# Antibody substitutions at a polar site on ribosomal protein bS6

A polar protein surface is already well served by water, which a binder must displace and replace. The site on small ribosomal subunit protein bS6 from Chloroflexota posed this problem for an antibody Fv, presenting a helix and adjoining loop with few hydrophobic side chains. Structures and effects were computed rather than measured, each effect coming from a comparison of predicted interfaces.

Target: MRDYEVTVILKPDLEDETRKEILGRVEGWLAQDSGDEAELKANHWGLKILAYPIKKYTEGYYVYYEVSLNPAGISEIERNITYVDEILRHLVVRKDD

Starting Fv: VH: QVQLVQSGGGVVQPGRSLKLSCLASGYKITDHAMNWVKQRPGRGLEWIGRINSKSTEIHYNQDFKDRFTISRDKSKNTLYLQMNSLRPEDTAVYYCARLEKNSLYDWGQGTLVTVSS VL: DIQMTQSPSTLSASVGDRVTITCKASENIYNQLSWYQQKPGKAPKLLIYGADKLVTGVPSRFSGSGSGTDFTLTISSLQPDDFATYYCGQSKKLPRTFGQGTKVEVK

A model of the two together, with the target as the first chain:
């Protein structure tokens, strides 16, 4: 197990309930690779201007997680996220000591 | 191959204490959260609690937190359930289980505890 | 606490039947549901995690579906080894909770 930072950037024009449903799915995938977590805390950073447009969007809705994950499961998590059209981008970064 | 081998059950009188053991092999017990589950005869499953992989957090079902304590010994790769002030309704099979895939993935064989006069 | 309700409580079936068991959560648990099989005198065995993901080694006749509050376990063609009690369990919120079980027995 290693500590990770996981950021997802969603389309800026999603309804609150749609965003909540998508994040619930992401949290489920993260939990499946965690040795510990049954419940994750989503840190909503909110709407931010993107450094460059993604799918013609100039803004994205940022959500951030700190989570302990098995490194071997990261590629499956990333693949699952890639199939979610409402997620513009994701970033998985290992926290080094 | 992950295996969880349980021991420490038996017949005890009300008011007594008992300590159950769950010996893990095939992985380090510090790599996964470990859980205890109760099953009364002819009844469903009831989660008792878990200890996280780093042993920094222990979570209990509120029904058990005042009498039951979860602990582990890393050097023996063993999980424990300390049960105090036992009552007849504590008569059950007790399972240890390893958390993986956000599920109770591997289970011990179960330990029968019988509390009677 | 999240209440999990299974139906039916008992199901009589013959080898070859398609068996469907349902599980309902008292609040949204998204995809955080697991299915377990238990035979008399044995520990439960995980069949499905994440609502629809089959554990390696579990026969492909088992499948899971659903999200949110309504979930289904399906056995496409019941085999003699499948007569058992089945439990759903949620992992969205502590305490972890289970359905009351569905016993699948010989018709």
């Amino acid at each position: 197990m290693r500590d990770y930072e996981v950021t997802v950037i969603l389309k800026p024009d999603l309804e609150d309930e749609t965003r909540k449903e998508i994040l619930g799915r992401v949290e489920g995938w993260l939990a499946q690779d965690s040795g510990d977590e049954a419940e994750l805390k989503a840190n909503h950073w909110g709407l931010k201007i993107l450094a460059y447009p993604i799918k013609k969007y100039t803004e994205g809705y940022y959500v951030y997680y700190e989570v302990s994950l098995n490194p071997a499961g990261i590629s499956e998590i990333e693949r699952n996220i890639t199939y979610v059209d409402e997620i513009l981008r994701h970033l998985v970064v290992r926290k080094d000591d | 191959q992950v295996q969880l081998v349980q021991s420490g059950g038996g017949v005890v009188q009300p008011g007594r204490s008992l300590k159950l053991s769950c010996l893990a092999s095939g992985y380090k017990i510090t790599d996964h959260a470990m859980n205890w589950v109760k099953q009364r005869p002819g009844r469903g499953l009831e989660w008792i609690g878990r200890i996280n992989s780093k042993s920094t957090e222990i979570h209990y079902n509120q029904d058990f937190k005042d009498r039951f304590t979860i602990s582990r010994d890393k050097s023996k790769n063993t999980l424990y359930l300390q049960m105090n002030s036992l009552r007849p309704e504590d008569t059950a099979v007790y399972y240890c289980a390893r958390l993986e895939k956000n599920s109770l993935y591997d289970w011990g064989q179960g330990t029968l505890v019988t509390v009677s006069s | 606490d999240i209440q999990m309700t299974q139906s039916p409580s008992t199901l009589s079936a013959s080898v070859g039947d398609r068996v469907t068991i349902t599980c309902k959560a008292s609040e949204n648990i998204y995809n955080q549901l697991s299915w377990y099989q238990q035979k008399p005198g044995k520990a439960p065995k995980l069949l499905i995690y994440g609502a629809d993901k089959l554990v390696t080694g579990v026969p492909s006749r088992f499948s899971g579906s659903g999200s949110g509050t309504d979930f289904t376990l399906t056995i496409s063609s019941l085999q003699p080894d499948d007569f058992a009690t089945y439990y759903c369990g949620q992992s969205k919120k502590l305490p972890r909770t289970f359905g009351q079980g569905t016993k699948v027995e010989v018709k």

HC and LC mark the antibody's heavy and light chains, each numbered sequentially; residues without a prefix belong to the target. Each mutant was made from, and compared with, the best design so far, termed the working design.

## 1. HC E57K

HC E57, in CDR-H2, had no stable target contact. Lysine was expected to enhance affinity greatly and was retained. It lay against E39 in a shifted pose, with the HC A33 backbone hydrogen-bonded to D33 instead of G35. The charge reversal probably relieved repulsion from this acidic stretch.

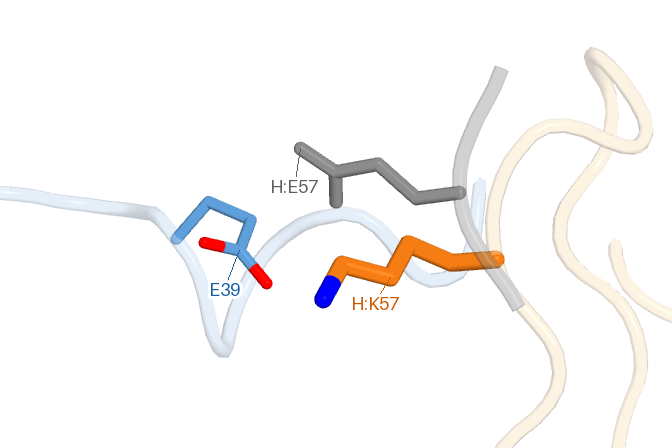
HC E57K beside E39, with the old side chain gray, the new one orange and target residues blue. Here and below, any dashes link polar atoms that lie close in one sampled model; the discussion ignores those that don't recur across predictions.

## 2. HC H59Y and HC N102L

HC H59 grazed E39, while HC N102 in CDR-H3 contacted A31 and shared a backbone hydrogen bond with Q32. The mutant was a much poorer predicted binder and was discarded. Tyrosine still grazed E39 and leucine met A31 and Q32, but the pose moved and hydrogen bonds to D33 and G35 disappeared, possibly explaining the decline.

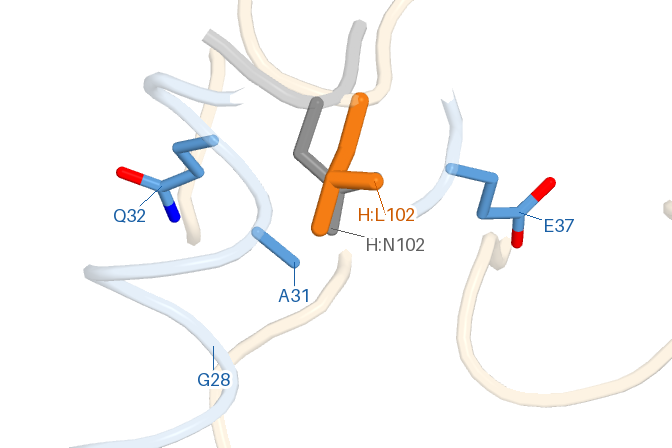
HC N102L with G28, A31, Q32 and E37.

## 3. LC Y30F

LC Y30, in CDR-L1, rested on helix residues E21 and G24. Removing its hydroxyl left predicted affinity essentially unchanged, and tyrosine stayed. Phenylalanine kept both contacts and reached K20, suggesting that the hydroxyl contributed little.

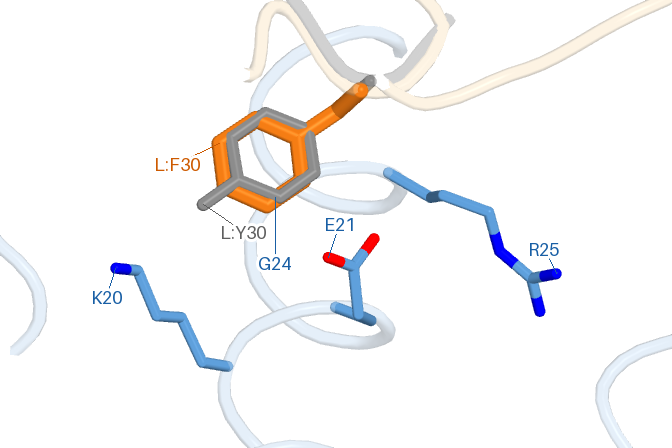
LC Y30F with K20, E21, G24 and R25.

## 4. HC H32Y and HC L99I

HC H32 in CDR-H1 and HC L99 in CDR-H3 both lay against D33. Together, the substitutions were expected to reduce affinity sharply and were not adopted. The larger ring and the β-branched isoleucine still met D33, so the contacts offered no explanation.

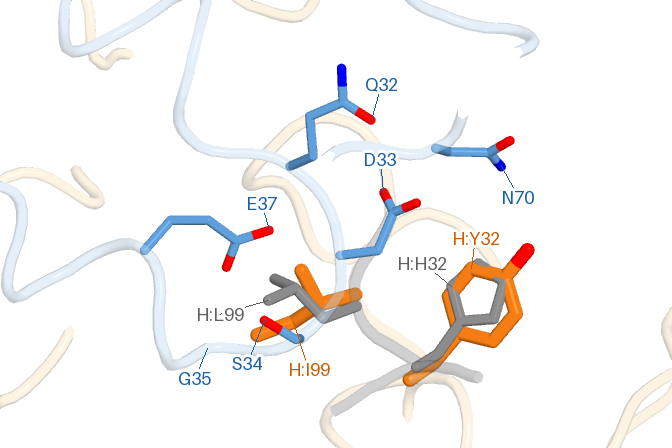
HC H32Y and HC L99I with Q32, D33, S34 and G35.

## 5. HC H32Y, HC E100K and LC Y30S

HC H32 and HC E100 contacted D33, and LC Y30 covered E21 and G24. Predicted binding was about the same, so the working design stood. HC Y32 remained on D33, while HC K100 only brushed Q32 and D33. LC S30 hydrogen-bonded to the E21 backbone and touched G24 and R25. Other LC hydrogen bonds were exchanged, with gains perhaps offsetting losses.

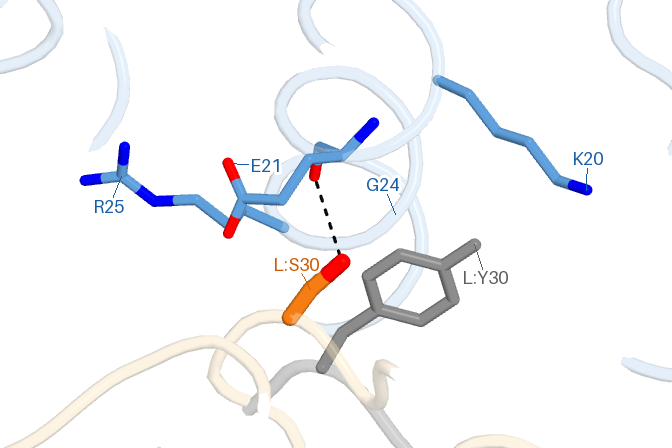
LC Y30S with K20, E21, G24 and R25.

## 6. HC L99I, HC E100K and LC Y30S

HC L99 and HC E100 leaned on D33, and LC Y30 on E21 and G24. This mutant was a better predicted binder and became the working design. Isoleucine kept the D33 contact, lysine brushed Q32 and D33, and serine again bonded to the E21 backbone. Hydrogen bonds from LC Q32 to G24 and LC S67 to E21 replaced those from LC N28 and LC N31. A closer helix fit and less repulsion near D33 may have helped, although the same lysine and serine had brought no net gain in mutant 5.

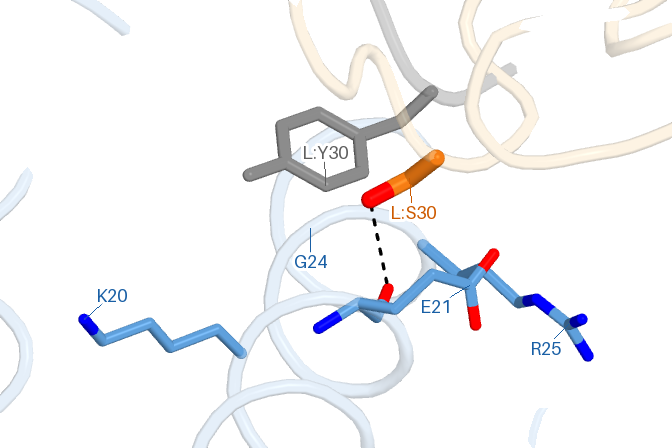
LC Y30S beside K20, E21, G24 and R25.

## 7. HC K54N

HC K54 made only glancing contact with S68. Asparagine was expected to reduce affinity, and lysine was kept. The shorter, neutral side chain settled against M1. The lost charge may have mattered, since the lysine had formed a salt bridge with D3 in the starting complex.

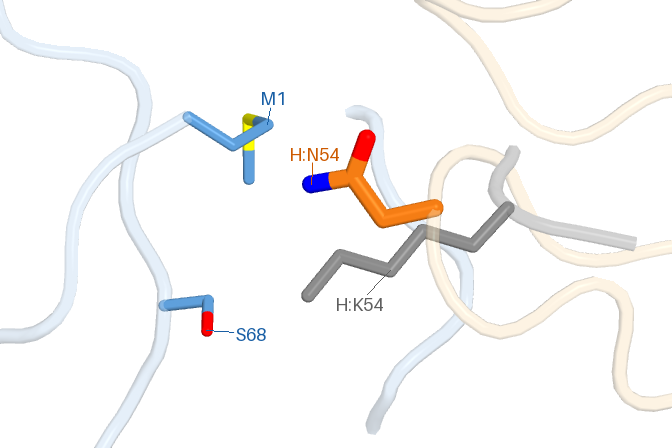
HC K54N with M1 and S68.

## 8. HC H32Y and HC R50G

HC H32 touched D33, while HC R50 hydrogen-bonded to the G35 backbone and formed a salt bridge with E37. The pair yielded a better predicted binder, and both were carried forward. Tyrosine stayed on D33, and glycine made no lasting contact. The contacts did not explain the gain, though removing arginine may have made room for the tyrosine and isoleucine pairing disfavored in mutant 4.

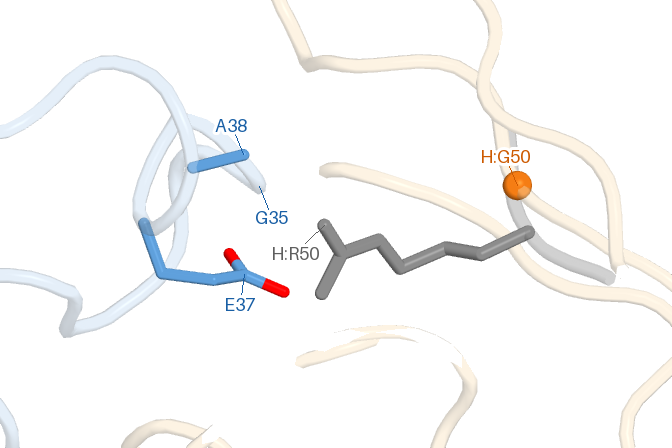
HC R50G with G35, E37 and A38.

## 9. HC Y32H, HC K100Y and LC S30Y

HC Y32 contacted D33, HC K100 skimmed Q32 and D33, and LC S30 bonded to the E21 backbone. A large reduction in affinity was predicted, and the mutant was dropped. Both new HC residues met D33. LC Y30 restored the earlier helix contacts at the expense of hydrogen bonds to the E21 and G24 backbone, a plausible but unisolated cause.

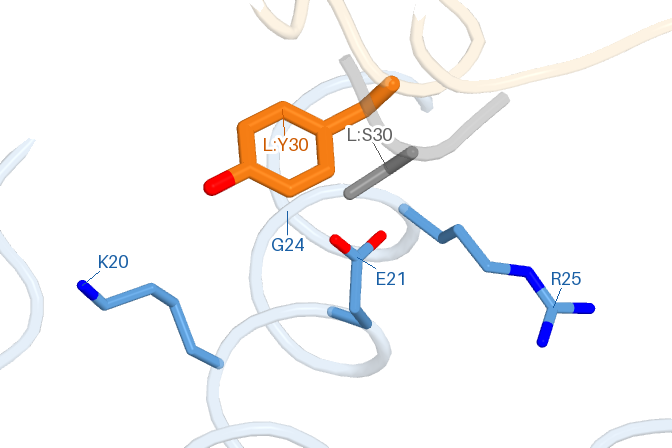
LC S30Y with K20, E21, G24 and R25.

## 10. LC S30E

LC S30 nestled against E21, G24 and R25. Glutamate made a far poorer predicted binder and was rejected. It found no stable partner, the pose shifted, and contacts elsewhere with R25, A31 and D33 were lost. Its length and repulsion from E21 probably both interfered.

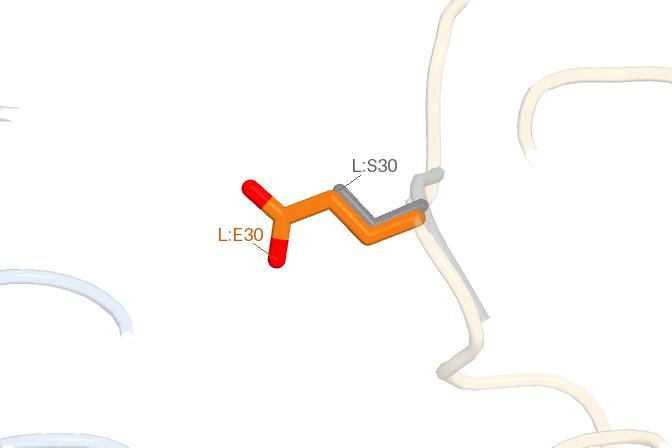
LC S30E, with the old binder overlaid on the new pose and no target residue near enough to draw.

## 11. LC N28D and LC N31S

LC N28 lightly touched E21, and LC N31 rested on R25. These substitutions were expected to reduce affinity substantially, so both asparagines remained. Neither replacement held a target contact, and LC S30 and LC Q32 lost their bonds to the helix backbone. Added negative charge near E21, reduced packing on R25, or both could have loosened the loop.

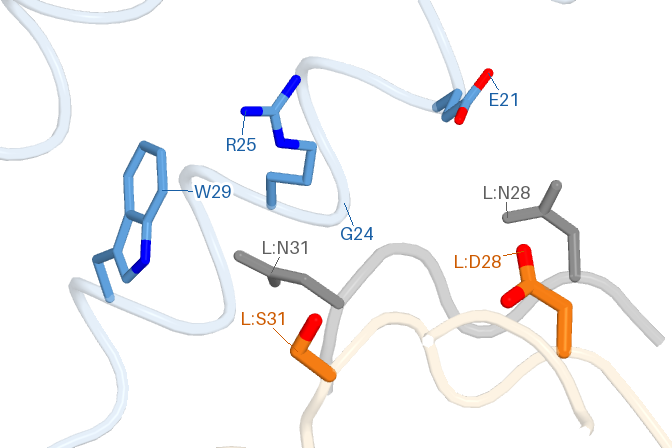
LC N28D and LC N31S with E21, G24, R25 and W29.

## 12. HC H59R and LC S30K

HC H59 hydrogen-bonded to E39, and LC S30 to the E21 backbone. The mutant, a much poorer predicted binder, was set aside. Arginine formed a salt bridge with E39, but lysine scarcely reached E21. The HC gained contacts at M1 and N70 while losing others at Q32, D33 and G35. Taken with mutant 10, this suggested that LC position 30 disfavored long side chains of either charge, although arginine may have contributed.

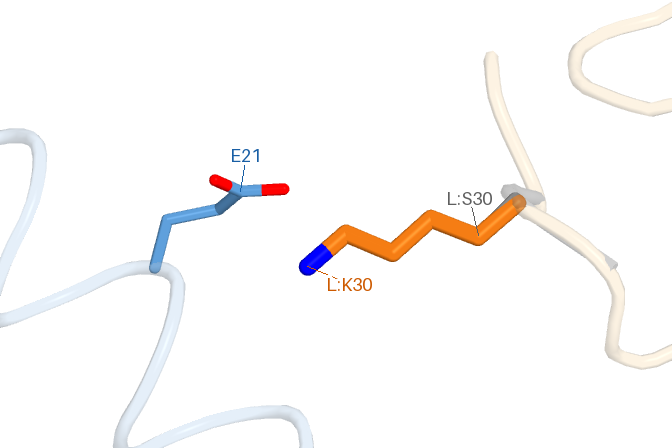
LC S30K near E21, with the old binder overlaid on the new pose.

## 13. HC K101Y

HC K101 bonded through its backbone to Q32 and D33 and formed a salt bridge with E76. Tyrosine was expected to reduce affinity and was not retained. It preserved those backbone bonds but offered E76 a hydrogen bond and packing instead of a countercharge. That exchange, along with lost LC bonds to the helix, probably accounted for the decline.

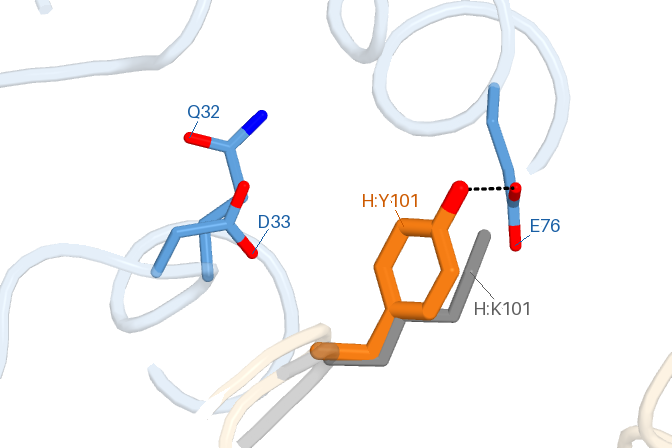
HC K101Y with Q32, D33 and E76.

## 14. HC Y32E

The HC Y32 ring lay against D33. With glutamate, predicted affinity fell steeply, and the working design was unchanged. The new side chain held no contact, and packing elsewhere on R25, D33 and G35 vanished. Loss of the ring and repulsion from D33 were likely causes.

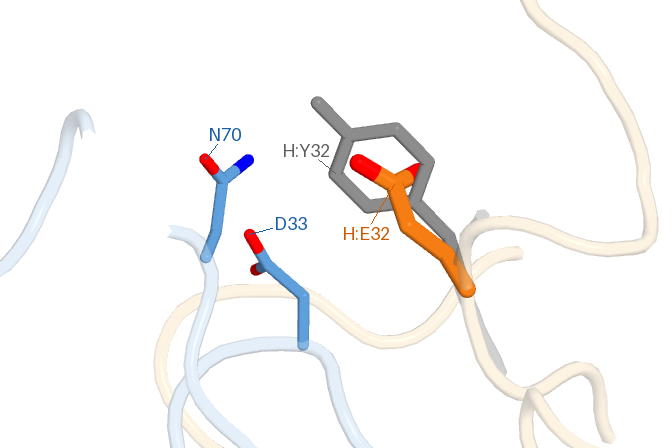
HC Y32E with D33 and N70.

## 15. HC A33S, HC N52L and HC K100R

HC A33 shared a backbone hydrogen bond with D33, HC N52 touched G35 and bonded to D36, and HC K100 grazed Q32 and D33. This far poorer predicted binder was discarded. It could not be placed reliably on the target, so its contacts were unknown. Leucine's inability to replace the asparagine hydrogen bond was one possible factor.

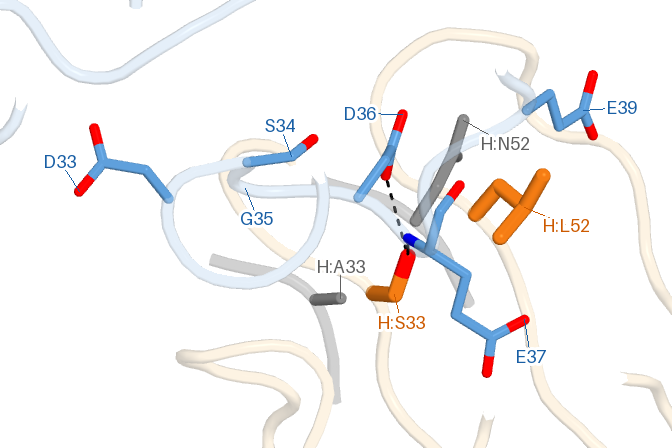
HC A33S and HC N52L with D33, S34, G35 and D36.

## 16. HC Y32R

HC Y32 had D33 as its packing partner. Arginine was expected to reduce affinity greatly, so tyrosine stayed. It both touched D33 and formed a salt bridge with it, leaving the loss unexplained by contacts. Ring shape may have mattered more than charge here.

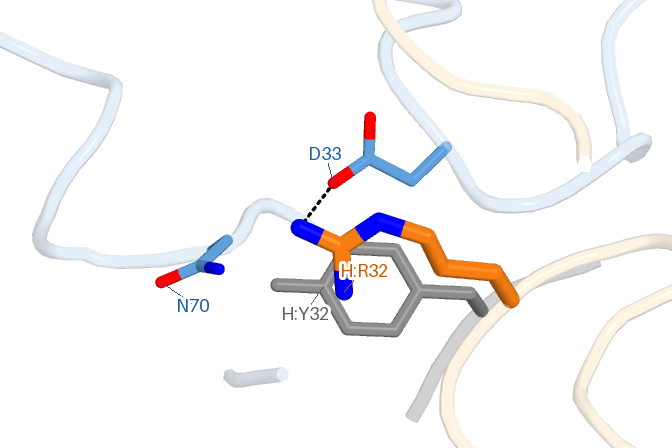
HC Y32R with D33 and N70.

## 17. HC Y32F and HC S53L

HC Y32 contacted D33, and HC S53 hydrogen-bonded to the S34 backbone. The result was a poorer predicted binder, which was not adopted. Phenylalanine remained on D33, while leucine met M1 and S34 without hydrogen bonding, and HC N52 left G35. The missing S34 bonds were a likely cost, though the tyrosine hydroxyl may also have mattered.

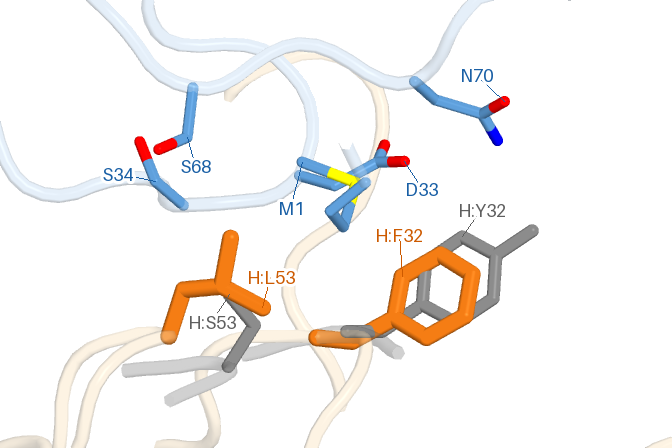
HC Y32F and HC S53L with M1, D33, S34, S68 and N70.

## 18. HC N52S and LC S30E

HC N52 engaged G35 and D36, while LC S30 sat against E21, G24 and R25. The pair was expected to reduce affinity severely, and neither was kept. Serine still bonded to D36, but glutamate only brushed R25, and the shifted pose lost contacts with D33 and E39. Glutamate alone had been very costly in mutant 10 and could have sufficed here.

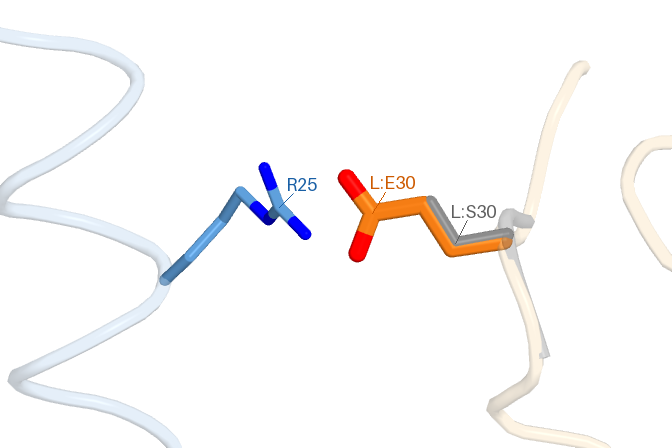
LC S30E near R25, with the old binder overlaid on the new pose.

## Final design and site preferences

Mutant 8 was the best overall, a far better predicted binder than the starting Fv, with a confidently modelled interface. It carried HC H32Y, HC R50G, HC E57K, HC L99I, HC E100K and LC Y30S.

Final Fv: VH: QVQLVQSGGGVVQPGRSLKLSCLASGYKITDYAMNWVKQRPGRGLEWIGGINSKSTKIHYNQDFKDRFTISRDKSKNTLYLQMNSLRPEDTAVYYCARIKKNSLYDWGQGTLVTVSS VL: DIQMTQSPSTLSASVGDRVTITCKASENISNQLSWYQQKPGKAPKLLIYGADKLVTGVPSRFSGSGSGTDFTLTISSLQPDDFATYYCGQSKKLPRTFGQGTKVEVK

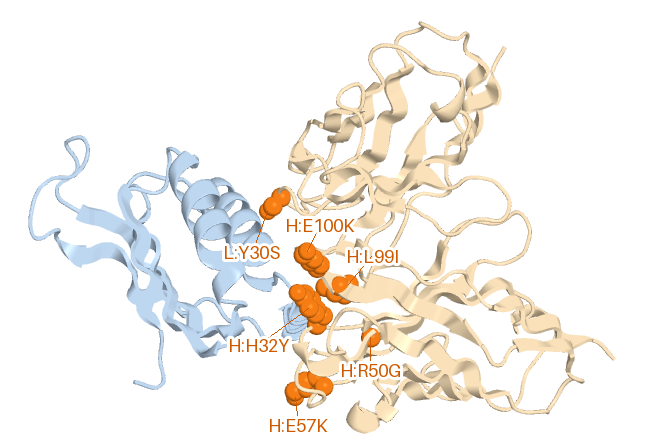
The final complex, with the target pale blue, the binder pale orange and side chains that differ from the start as orange spheres.

The predictions favored a binder that gripped the target's exposed backbone. Along the loop, HC A33, HC S53, HC K101 and HC N102 made main-chain hydrogen bonds with Q32 to S34, while polar HC N52 engaged D36. Aromatic HC Y32 and aliphatic HC I99 lay against D33. At the helix, the preferred arrangement had a small hydrogen-bonding residue, LC S30, supported by the amides LC N31 and LC Q32.

Lysines were favored near the surrounding acids: HC K57 by E39, HC K54 by D3 and HC K101 by E76. Positive charge was no general remedy, however, as HC Y32R showed. The predictions argued against glutamate at HC position 57, either charge at HC position 32 and long side chains at LC position 30. Less certainly, because each came with other substitutions, they disfavored leucine in place of polar HC N52, HC S53 or HC N102.